# An Antibody Fv on the Strands of a DUF3630 Protein

The target is a DUF3630 family protein from unclassified Okeania, a cyanobacterium. The binder is an antibody Fv, a VH paired with a VL, and both are numbered sequentially along the chains shown. Every structure and outcome below is computed, read from how a model scores its own predicted interface; nothing has been measured.

Target: MTQQQIATSPGLLEQLQELLQHPDFGFDVEIEQLTGATIYTFDTERSNFDLILESQSAILMQYYFIPSPDGEIDYWDVEFKKAHQIESVQKFLDLIK

Starting design: VH: QVQLQQPGTDLVKPGASVKLSCKASGYTFTRYFMHWVKQRPGQGLEWIGNILPGDDDINQNEKFKNKATLTVDKSSSTAYMHLSSLTSEDSAVYYCAILRKRKSYWGQGTTLTVSS VL: DIVMTQSQKFMSTSVGDRVSVTCKASQNVYLYLAWYQQKPGQSPKALIYSTSVRASGVPDRFTGSGSGTDFTLTISDVQSEDLTEYFCEQHFSEVRTFGGGTKLEIK

Here is the predicted structure of the unmutated complex.
């Protein structure tokens, strides 16, 4: 029973969930629950992202937008989309930089 | 305020080519993808592709790879679609559109008729 | 390509009714589904984005639901101006694809 009482490191999906909800993540995250999937939505300086987490997969959908010329960001959803399979926390962090 | 202006009709002969235009105003032309969509009578809508006028970022439905060529003229804020080797299957309404995650703006469409 | 199927090409309804238009995707598109309305001689108008989010200015009698492969547009309290054509569209894949359309007609 001692091995069952020792917390194991969380898997990739659990690590991503913890990261996205952590106060130090640095972006405001909207969460949408679907049957069999959770979607985490957040904006960075240059992109809008949806991270789709299922039991066996993590897909990052990337949408682009361009800030206003006057230095104010006029948020328009520019529909050029790229889908990334996420195999590690580091890959996720590298893509959202 | 965003406006996409397209000519209403165009009549062409089989085997010819045509260059459809879409003049944009009311926004910064180079910052947003321009999409093209085909609608045949009694059939649904087909996405042809898009182009980002500020660079060479073109994404296109493979079905239209050898039929349609997307270009822009940044100085006139006009997007173009060149259709080649026209057949009756190309008779359709062609829309230019800005398709956003939460907004869309559509031209009124150009009705292309390919007939001898 | 992801095939979008609207199995009912025509549906009969009356003003004041509730009607549901269905759309099925050939593979999982998650929530990346939009609904468009198109009146004769006009360009398409977006009604619903992201499965259930109403576009600006769209009345609350239009609701979207579903996820994955099965999606529904519900129109409650149908008005005469609603008796027109509706298309679903997926934008999960690189190639956007549309349903074949459903025309709502007076009963």
């Amino acid at each position: 029973m001692t091995q069952q009482q020792i917390a194991t490191s969380p898997g990739l999906l659990e690590q991503l969930q913890e990261l996205l909800q952590h106060p130090d993540f640095g972006f405001d995250v909207e969460i949408e629950q679907l049957t069999g999937a959770t979607i985490y939505t957040f904006d960075t300086e240059r992109s809008n992202f949806d991270l789709i987490l299922e039991s066996q997969s993590a897909i990052l959908m990337q949408y682009y937008f361009i800030p206003s010329p006057d230095g104010e960001i006029d948020y328009w959803d520019v529909e050029f989309k790229k889908a990334h399979q996420i195999e590690s926390v580091q890959k996720f962090l590298d893509l959202i930089k | 305020q965003v406006q996409l202006q397209q000519p209403g009709t165009d009549l062409v002969k089989p085997g010819a080519s045509v260059k459809l235009s879409c003049k944009a105003s009311g926004y910064t032309f180079t910052r947003y993808f321009m999409h093209w969509v085909k609608q045949r009578p009694g059939q649904g809508l087909e996405w042809i592709g898009n182009i980002l006028p500020g660079d060479d970022d073109i994404n296109q439905n493979e079905k239209f790879k050898n039929k349609a060529t997307l270009t822009v003229d940044k100085s006139s804020s006009t997007a173009y679609m060149h259709l080649s080797s026209l057949t009756s299957e190309d008779s359709a309404v062609y829309y230019c559109a800005i398709l956003r995650k939460r907004k869309s703006y559509w031209g009124q469409g150009t009705t292309l008729t390919v007939s001898s | 390509d992801i095939v979008m199927t609207q199995s009912q090409k025509f549906m009969s309804t009356s003003v004041g009714d509730r009607v549901s238009v269905t759309c099925k995707a050939s593979q999982n598109v998650y929530l990346y589904l939009a609904w468009y309305q198109q009146k004769p001689g006009q360009s398409p108008k977006a009604l619903i984005y992201s499965t259930s989010v109403r576009a600006s200015g769209v009345p609350d009698r239009f609701t979207g639901s579903g996820s994955g492969t099965d999606f529904t547009l519900t129109i409650s309290d149908v008005q005469s101006e609603d008796l027109t054509e509706y298309f679903c569209e997926q934008h999960f894949s690189e190639v956007r694809t549309f349903g074949g359309g459903t025309k709502l007609e007076i009963k």

The site lies mostly on target strands. Nonpolar residues such as Leu34, Ile39, Ile52, Ile59, Met61 and Ile66 sit among acidic ones: Glu32, Asp50, Glu54, Asp77 and Glu79. Lys81 adds a positive charge. Each mutant is compared with the baseline, the best design so far, and it is worth guessing each result before reading on.

## CDR-H3 beside Asp77

The first mutant carries VH Arg100→Met and VL Tyr32→Asn. In the baseline, VH Arg100 packs against target Asp77, while VL Tyr32 hydrogen-bonds to Asp50 and packs against Asp50, Ile52 and Met61. The result is a predicted loss, and the baseline stands. Neither new side chain settles into a reliable modelled position, so the contacts cannot say which mutation matters more.

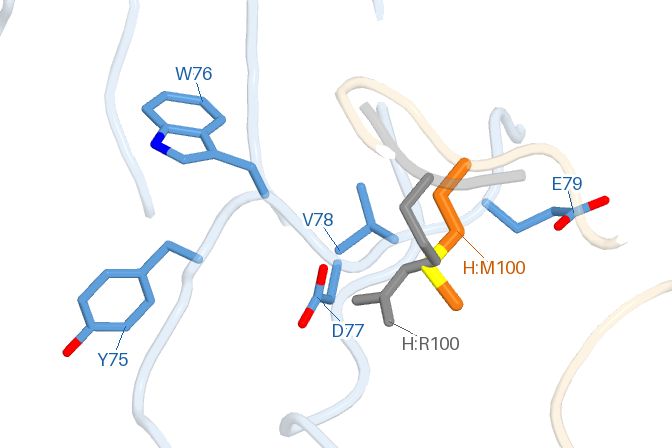
Close-up of VH Arg100→Met, with the old side chain gray, the new one orange and target residues Tyr75, Trp76, Asp77, Val78 and Glu79 blue. Here and below, any dashes link polar atoms that lie close in one sampled model; a bond that most other predictions lack is treated as absent in the text.

The next mutant combines VH Arg100→Leu with VH Lys101→Val. Besides the Arg100 contact, this removes a lysine that forms a salt bridge with Asp50, hydrogen-bonds to Asn48 and packs against Tyr63. It brings a predicted gain and becomes the baseline. Leu100 now reaches Ile66, Pro69, Asp77 and Glu79; Val101 packs against Tyr63 and Val78, and its backbone hydrogen-bonds to Asp77 and Val78. Nonpolar side chains probably suit the nonpolar part of this surface, but the whole pose shifts, so neither mutation can claim the credit.

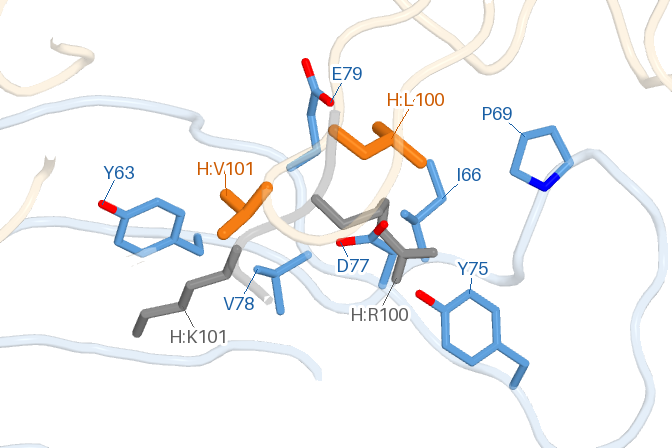
Close-up of VH Arg100→Leu and Lys101→Val, with target residues Tyr63, Ile66, Pro69, Tyr75, Asp77, Val78 and Glu79.

## CDR-L1 and CDR-H1 over the strands

VL Leu31 packs against target Glu32, Leu34 and Ile39. The mutation VL Leu31→Val leaves the prediction essentially unchanged, and the baseline is kept. The shorter Val31 holds only Leu34, which suggests that the other two contacts contribute little when made by a nonpolar side chain.

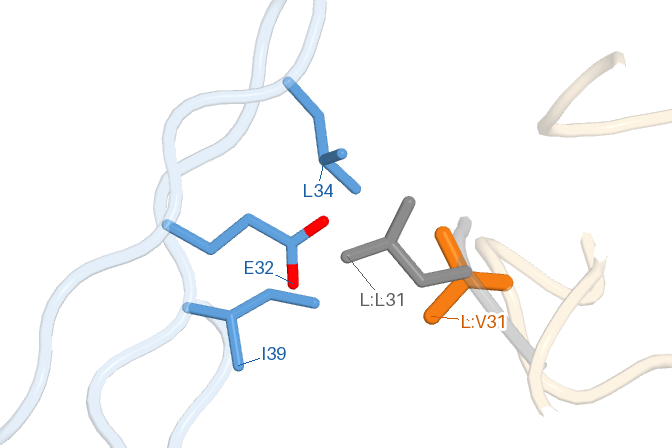
Close-up of VL Leu31→Val, with target residues Glu32, Leu34 and Ile39.

In CDR-H1, VH Tyr32 packs against Ile66 and Pro69, and its side chain hydrogen-bonds to the backbone of Pro67. VH Tyr32→Val gives a predicted gain and sets a new baseline. Val32 keeps only the Ile66 contact. Nearby, the backbone of VH Phe33 now hydrogen-bonds to Glu79, VL His91 hydrogen-bonds to Tyr63, and VL Phe92 adds Ile59. These new contacts may outweigh what the smaller side chain gives up.

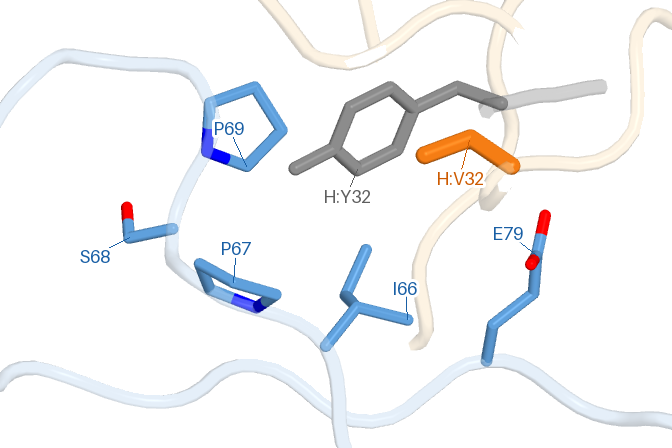
Close-up of VH Tyr32→Val, with target residues Ile66, Pro67, Ser68, Pro69 and Glu79.

Two loops change together in VH Arg31→Gln with VL Phe92→Trp. VH Arg31 lies near target Arg46, a like charge, and VL Phe92 packs against Ile59 and Met61. Despite the apparent repulsion at Arg31, the pair suffers a large predicted loss, and the baseline stays put. Gln31 makes only slight contact with Ile66, while Trp92 trades Ile59 for Ile52. VH Val32 also loses Ile66, and VL His91 its bond to Tyr63. The bulkier tryptophan may disturb its surroundings, but the pairing leaves that unproven.

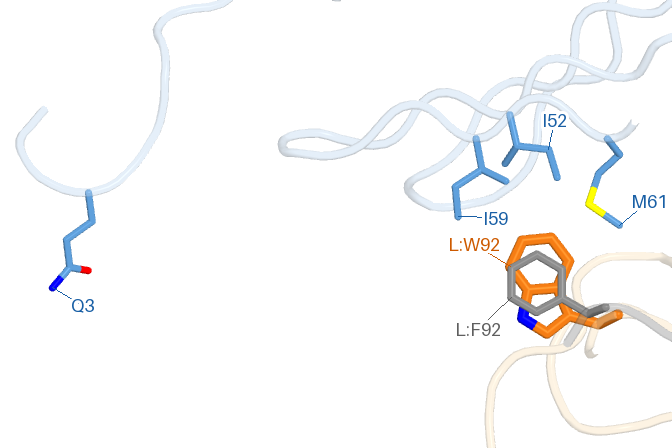
Close-up of VL Phe92→Trp, with target residues Gln3, Ile52, Ile59 and Met61.

## The tip of CDR-H3 and CDR-L3

The side chain of VH Arg102 hydrogen-bonds to the backbone of target Trp76. Replacing it through VH Arg102→Lys produces no real predicted change, so the baseline remains. Lys102 only grazes Tyr75 and Asp77. It does preserve the positive charge near Asp77, which may be why the lost bond costs so little.

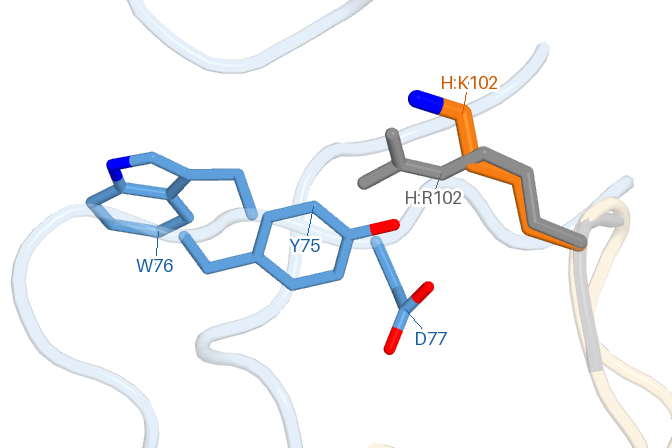
Close-up of VH Arg102→Lys, with target residues Tyr75, Trp76 and Asp77.

VL His91 hydrogen-bonds to Tyr63 and packs against Phe80. With VL His91→Leu the prediction again holds level, and the baseline is not replaced. Leu91 has only a faint contact with Met61, so the histidine's interactions appear dispensable here.

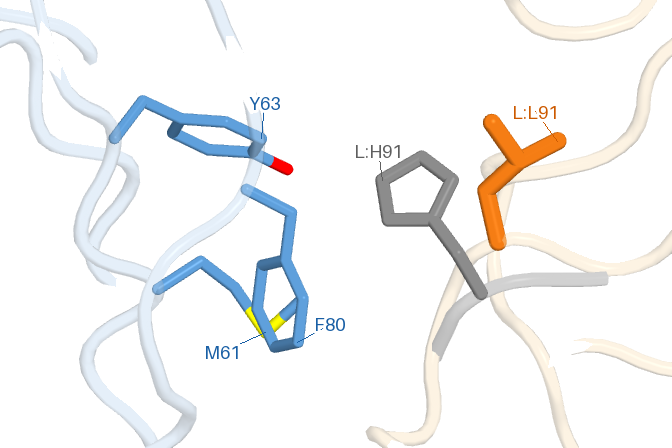
Close-up of VL His91→Leu, with target residues Met61, Tyr63 and Phe80.

## CDR-L1 and its neighbors across the interface

The next mutation returns to position 31: VL Leu31→Lys, where the leucine now packs against Leu34 alone. This mutant earns a predicted gain and becomes the baseline. Lys31 forms salt bridges with Glu32 and Asp50 and packs against Ile39. A positive charge between two acids is the likely reason.

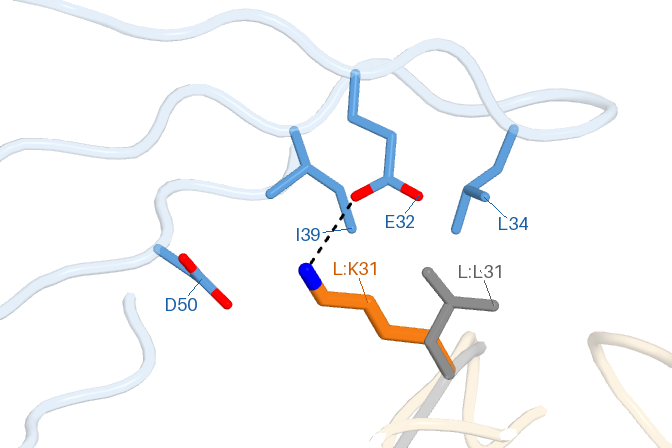
Close-up of VL Leu31→Lys, with target residues Glu32, Leu34, Ile39 and Asp50.

VH Arg102→Leu and VL Tyr32→Phe come together. Arg102 now touches Tyr75, Trp76 and Asp77 through packing and hydrogen bonds; Tyr32 still bonds to Asp50 and packs against Asp50, Ile52 and Met61. The predicted loss is large, and the baseline holds. Leu102 finds no steady contact. Phe32 keeps Ile52 and Met61 but, lacking a hydroxyl, cannot make the bond to Asp50, and VL Lys31 loses its salt bridge there too. Either mutation could be responsible.

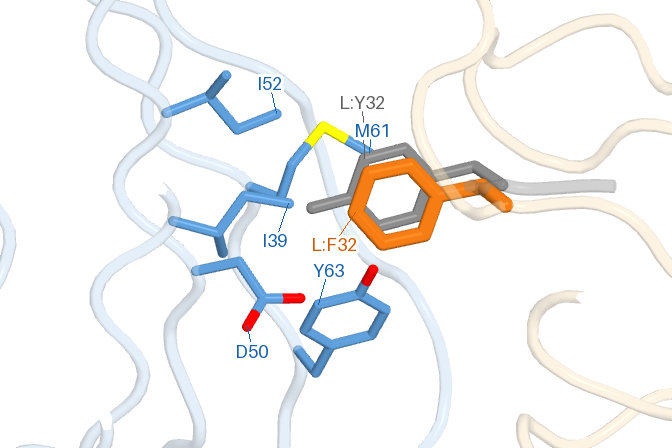
Close-up of VL Tyr32→Phe, with target residues Ile39, Asp50, Ile52, Met61 and Tyr63.

## CDR-H2 near Lys81

VH Asp57 makes only marginal contact with target Lys81. Its replacement, VH Asp57→Gln, leads to a predicted loss, and the baseline is unchanged. Gln57 has no steady contact with the target. Losing a negative charge near a lysine fits the result, though so slight a contact explains it only loosely.

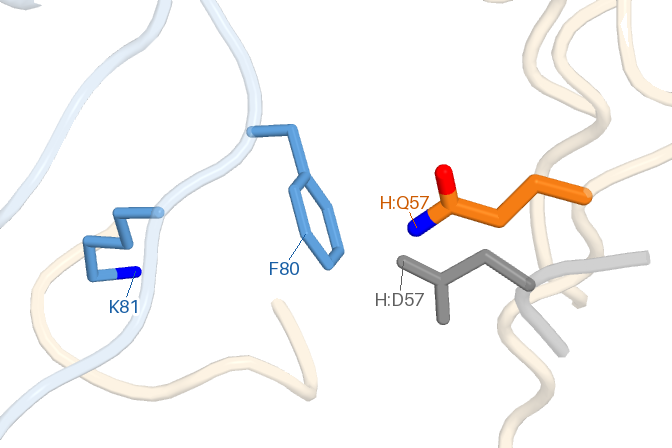
Close-up of VH Asp57→Gln, with target residues Phe80 and Lys81.

## The VL loops over Ile52, Ile59 and Met61

VL Tyr32→His tests the tyrosine alone, with its bond to Asp50 and its packing against Asp50, Ile52 and Met61. A large predicted loss follows, and the baseline stays. His32 packs against Met61 and hydrogen-bonds to Tyr63, but no longer reaches Asp50 or Ile52, and VL Lys31 drops its salt bridge with Asp50. The new bond evidently does not compensate.

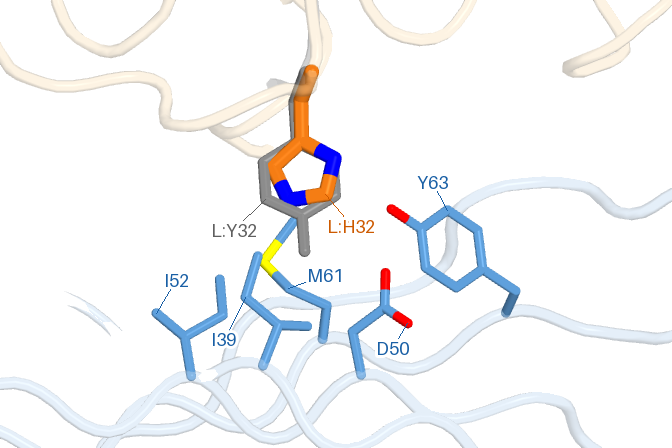
Close-up of VL Tyr32→His, with target residues Ile39, Asp50, Ile52, Met61 and Tyr63.

The following mutant has VH Asn59→Ser and VL Phe92→Leu. Asn59 has no steady target contact, while Phe92 packs against Ile59 and Met61. Prediction and baseline both stay where they were. Ser59 is equally idle, and Leu92 retains Met61 but not Ile59. A nonpolar side chain of moderate size seems sufficient at position 92.

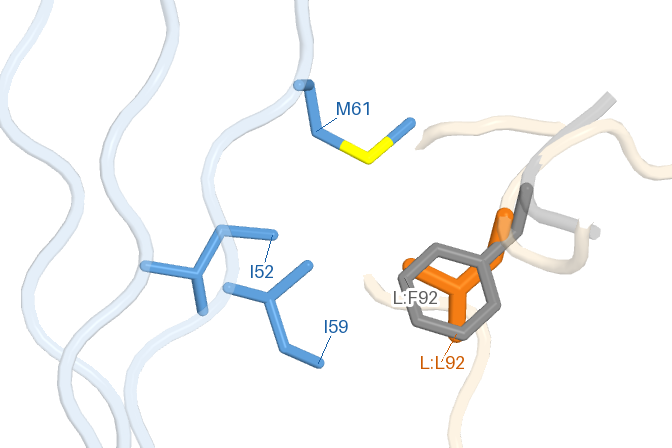
Close-up of VL Phe92→Leu, with target residues Ile52, Ile59 and Met61.

## CDR-H3 from its center to its tip

VH Leu100→Asn is joined by VL Lys31→Phe. Leu100 packs against Ile66, Asp77 and Glu79; Lys31 holds its salt bridges to Glu32 and Asp50 and packs against Ile39. Together they cause a large predicted loss, leaving the baseline as it was. Asn100 bonds to and packs against Asp77 but misses Ile66 and Glu79, and Phe31 packs against Leu34 and Ile39 without any charge for the acids. Both changes plausibly hurt, in unknown shares.

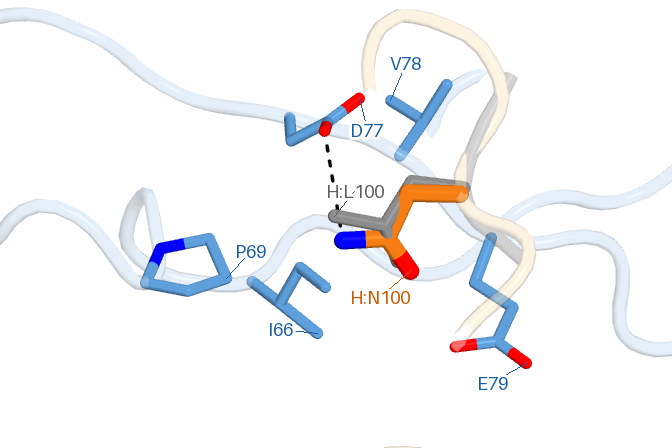
Close-up of VH Leu100→Asn, with target residues Ile66, Pro69, Asp77, Val78 and Glu79.

VH Val101 packs against Tyr63 and Val78 and shares a backbone-to-backbone hydrogen bond with Val78. VH Val101→Pro makes no appreciable predicted difference, so the baseline carries on. Pro101 retains the packing but not the bond. New contacts from VH Arg31 and Lys103 may offset that loss.

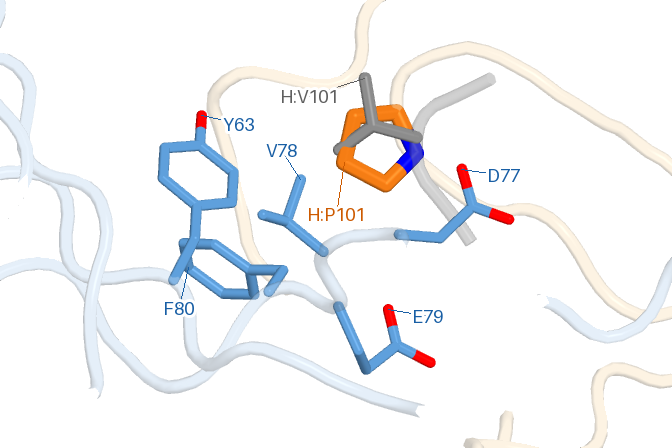
Close-up of VH Val101→Pro, with target residues Tyr63, Asp77, Val78, Glu79 and Phe80.

VH Lys103→Arg is paired with VL His91→Lys. The backbone of Lys103 hydrogen-bonds to Asp77, and His91 touches Tyr63 and Phe80 as before. The pair yields a predicted gain and becomes the baseline. Arg103 keeps the backbone bond, while its side chain packs against Trp76 and hydrogen-bonds to that residue's backbone. VH Leu100 and Tyr105 also pack against Trp76. Lys91 makes only weak contact with Met61 and Phe80, so the contacts point toward Arg103, although the two mutations are not separated.

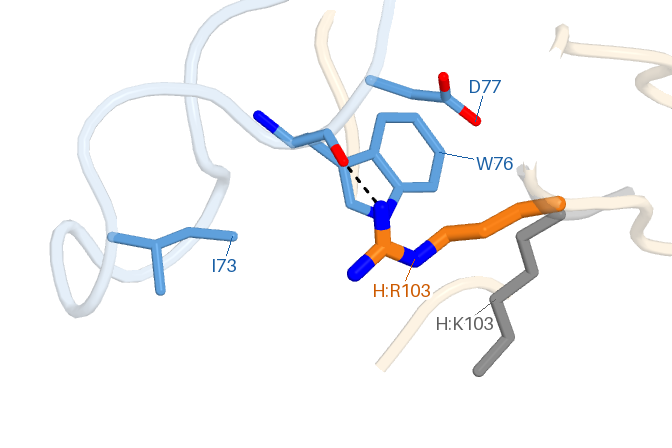
Close-up of VH Lys103→Arg, with target residues Ile73, Trp76 and Asp77.

## The best design

This last baseline is the best design overall, with a large predicted gain over the start. It carries VH Tyr32→Val, Arg100→Leu, Lys101→Val and Lys103→Arg, with VL Leu31→Lys and His91→Lys.

Final design: VH: QVQLQQPGTDLVKPGASVKLSCKASGYTFTRVFMHWVKQRPGQGLEWIGNILPGDDDINQNEKFKNKATLTVDKSSSTAYMHLSSLTSEDSAVYYCAILLVRRSYWGQGTTLTVSS VL: DIVMTQSQKFMSTSVGDRVSVTCKASQNVYKYLAWYQQKPGQSPKALIYSTSVRASGVPDRFTGSGSGTDFTLTISDVQSEDLTEYFCEQKFSEVRTFGGGTKLEIK

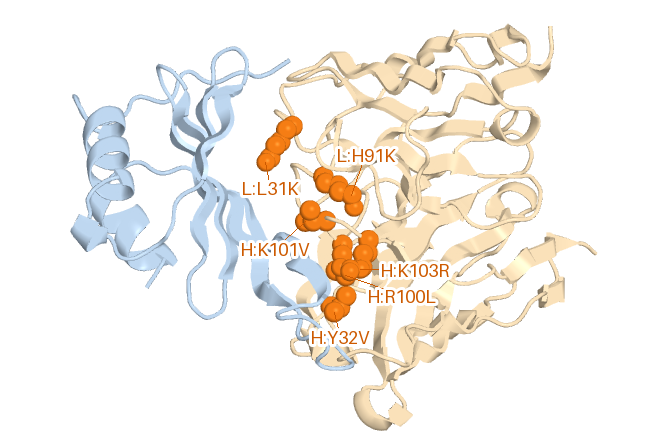
The whole final complex, with the target pale blue, the binder pale orange and the side chains that differ from the start shown as orange spheres.

## What this target wants from a binder

The predictions favor a binder that matches the target's mix of nonpolar strands and acidic residues. In VL, position 32 should stay tyrosine: histidine alone is costly, and asparagine and phenylalanine appear only in losing pairs. Position 31 favors lysine, which can answer Glu32 and Asp50; valine merely equals leucine. Position 92 accepts phenylalanine or leucine, while tryptophan is doubtful. Position 91 is tolerant.

In VH, a small nonpolar valine suits position 32, next to Ile66. Leucine looks good at 100, and valine or proline serves at 101, though the switch to Leu100 and Val101 is seen only as a pair. Position 102 favors a positive charge, as arginine or lysine; leucine there is suspect. Arginine at 103 is promising beside Trp76 and Asp77, again from a paired change. Asp57 is worth keeping, and in the final model it forms a salt bridge with Lys81.

The main things to avoid are removing the tyrosine that reaches Asp50 and giving up charges that complement the target's own.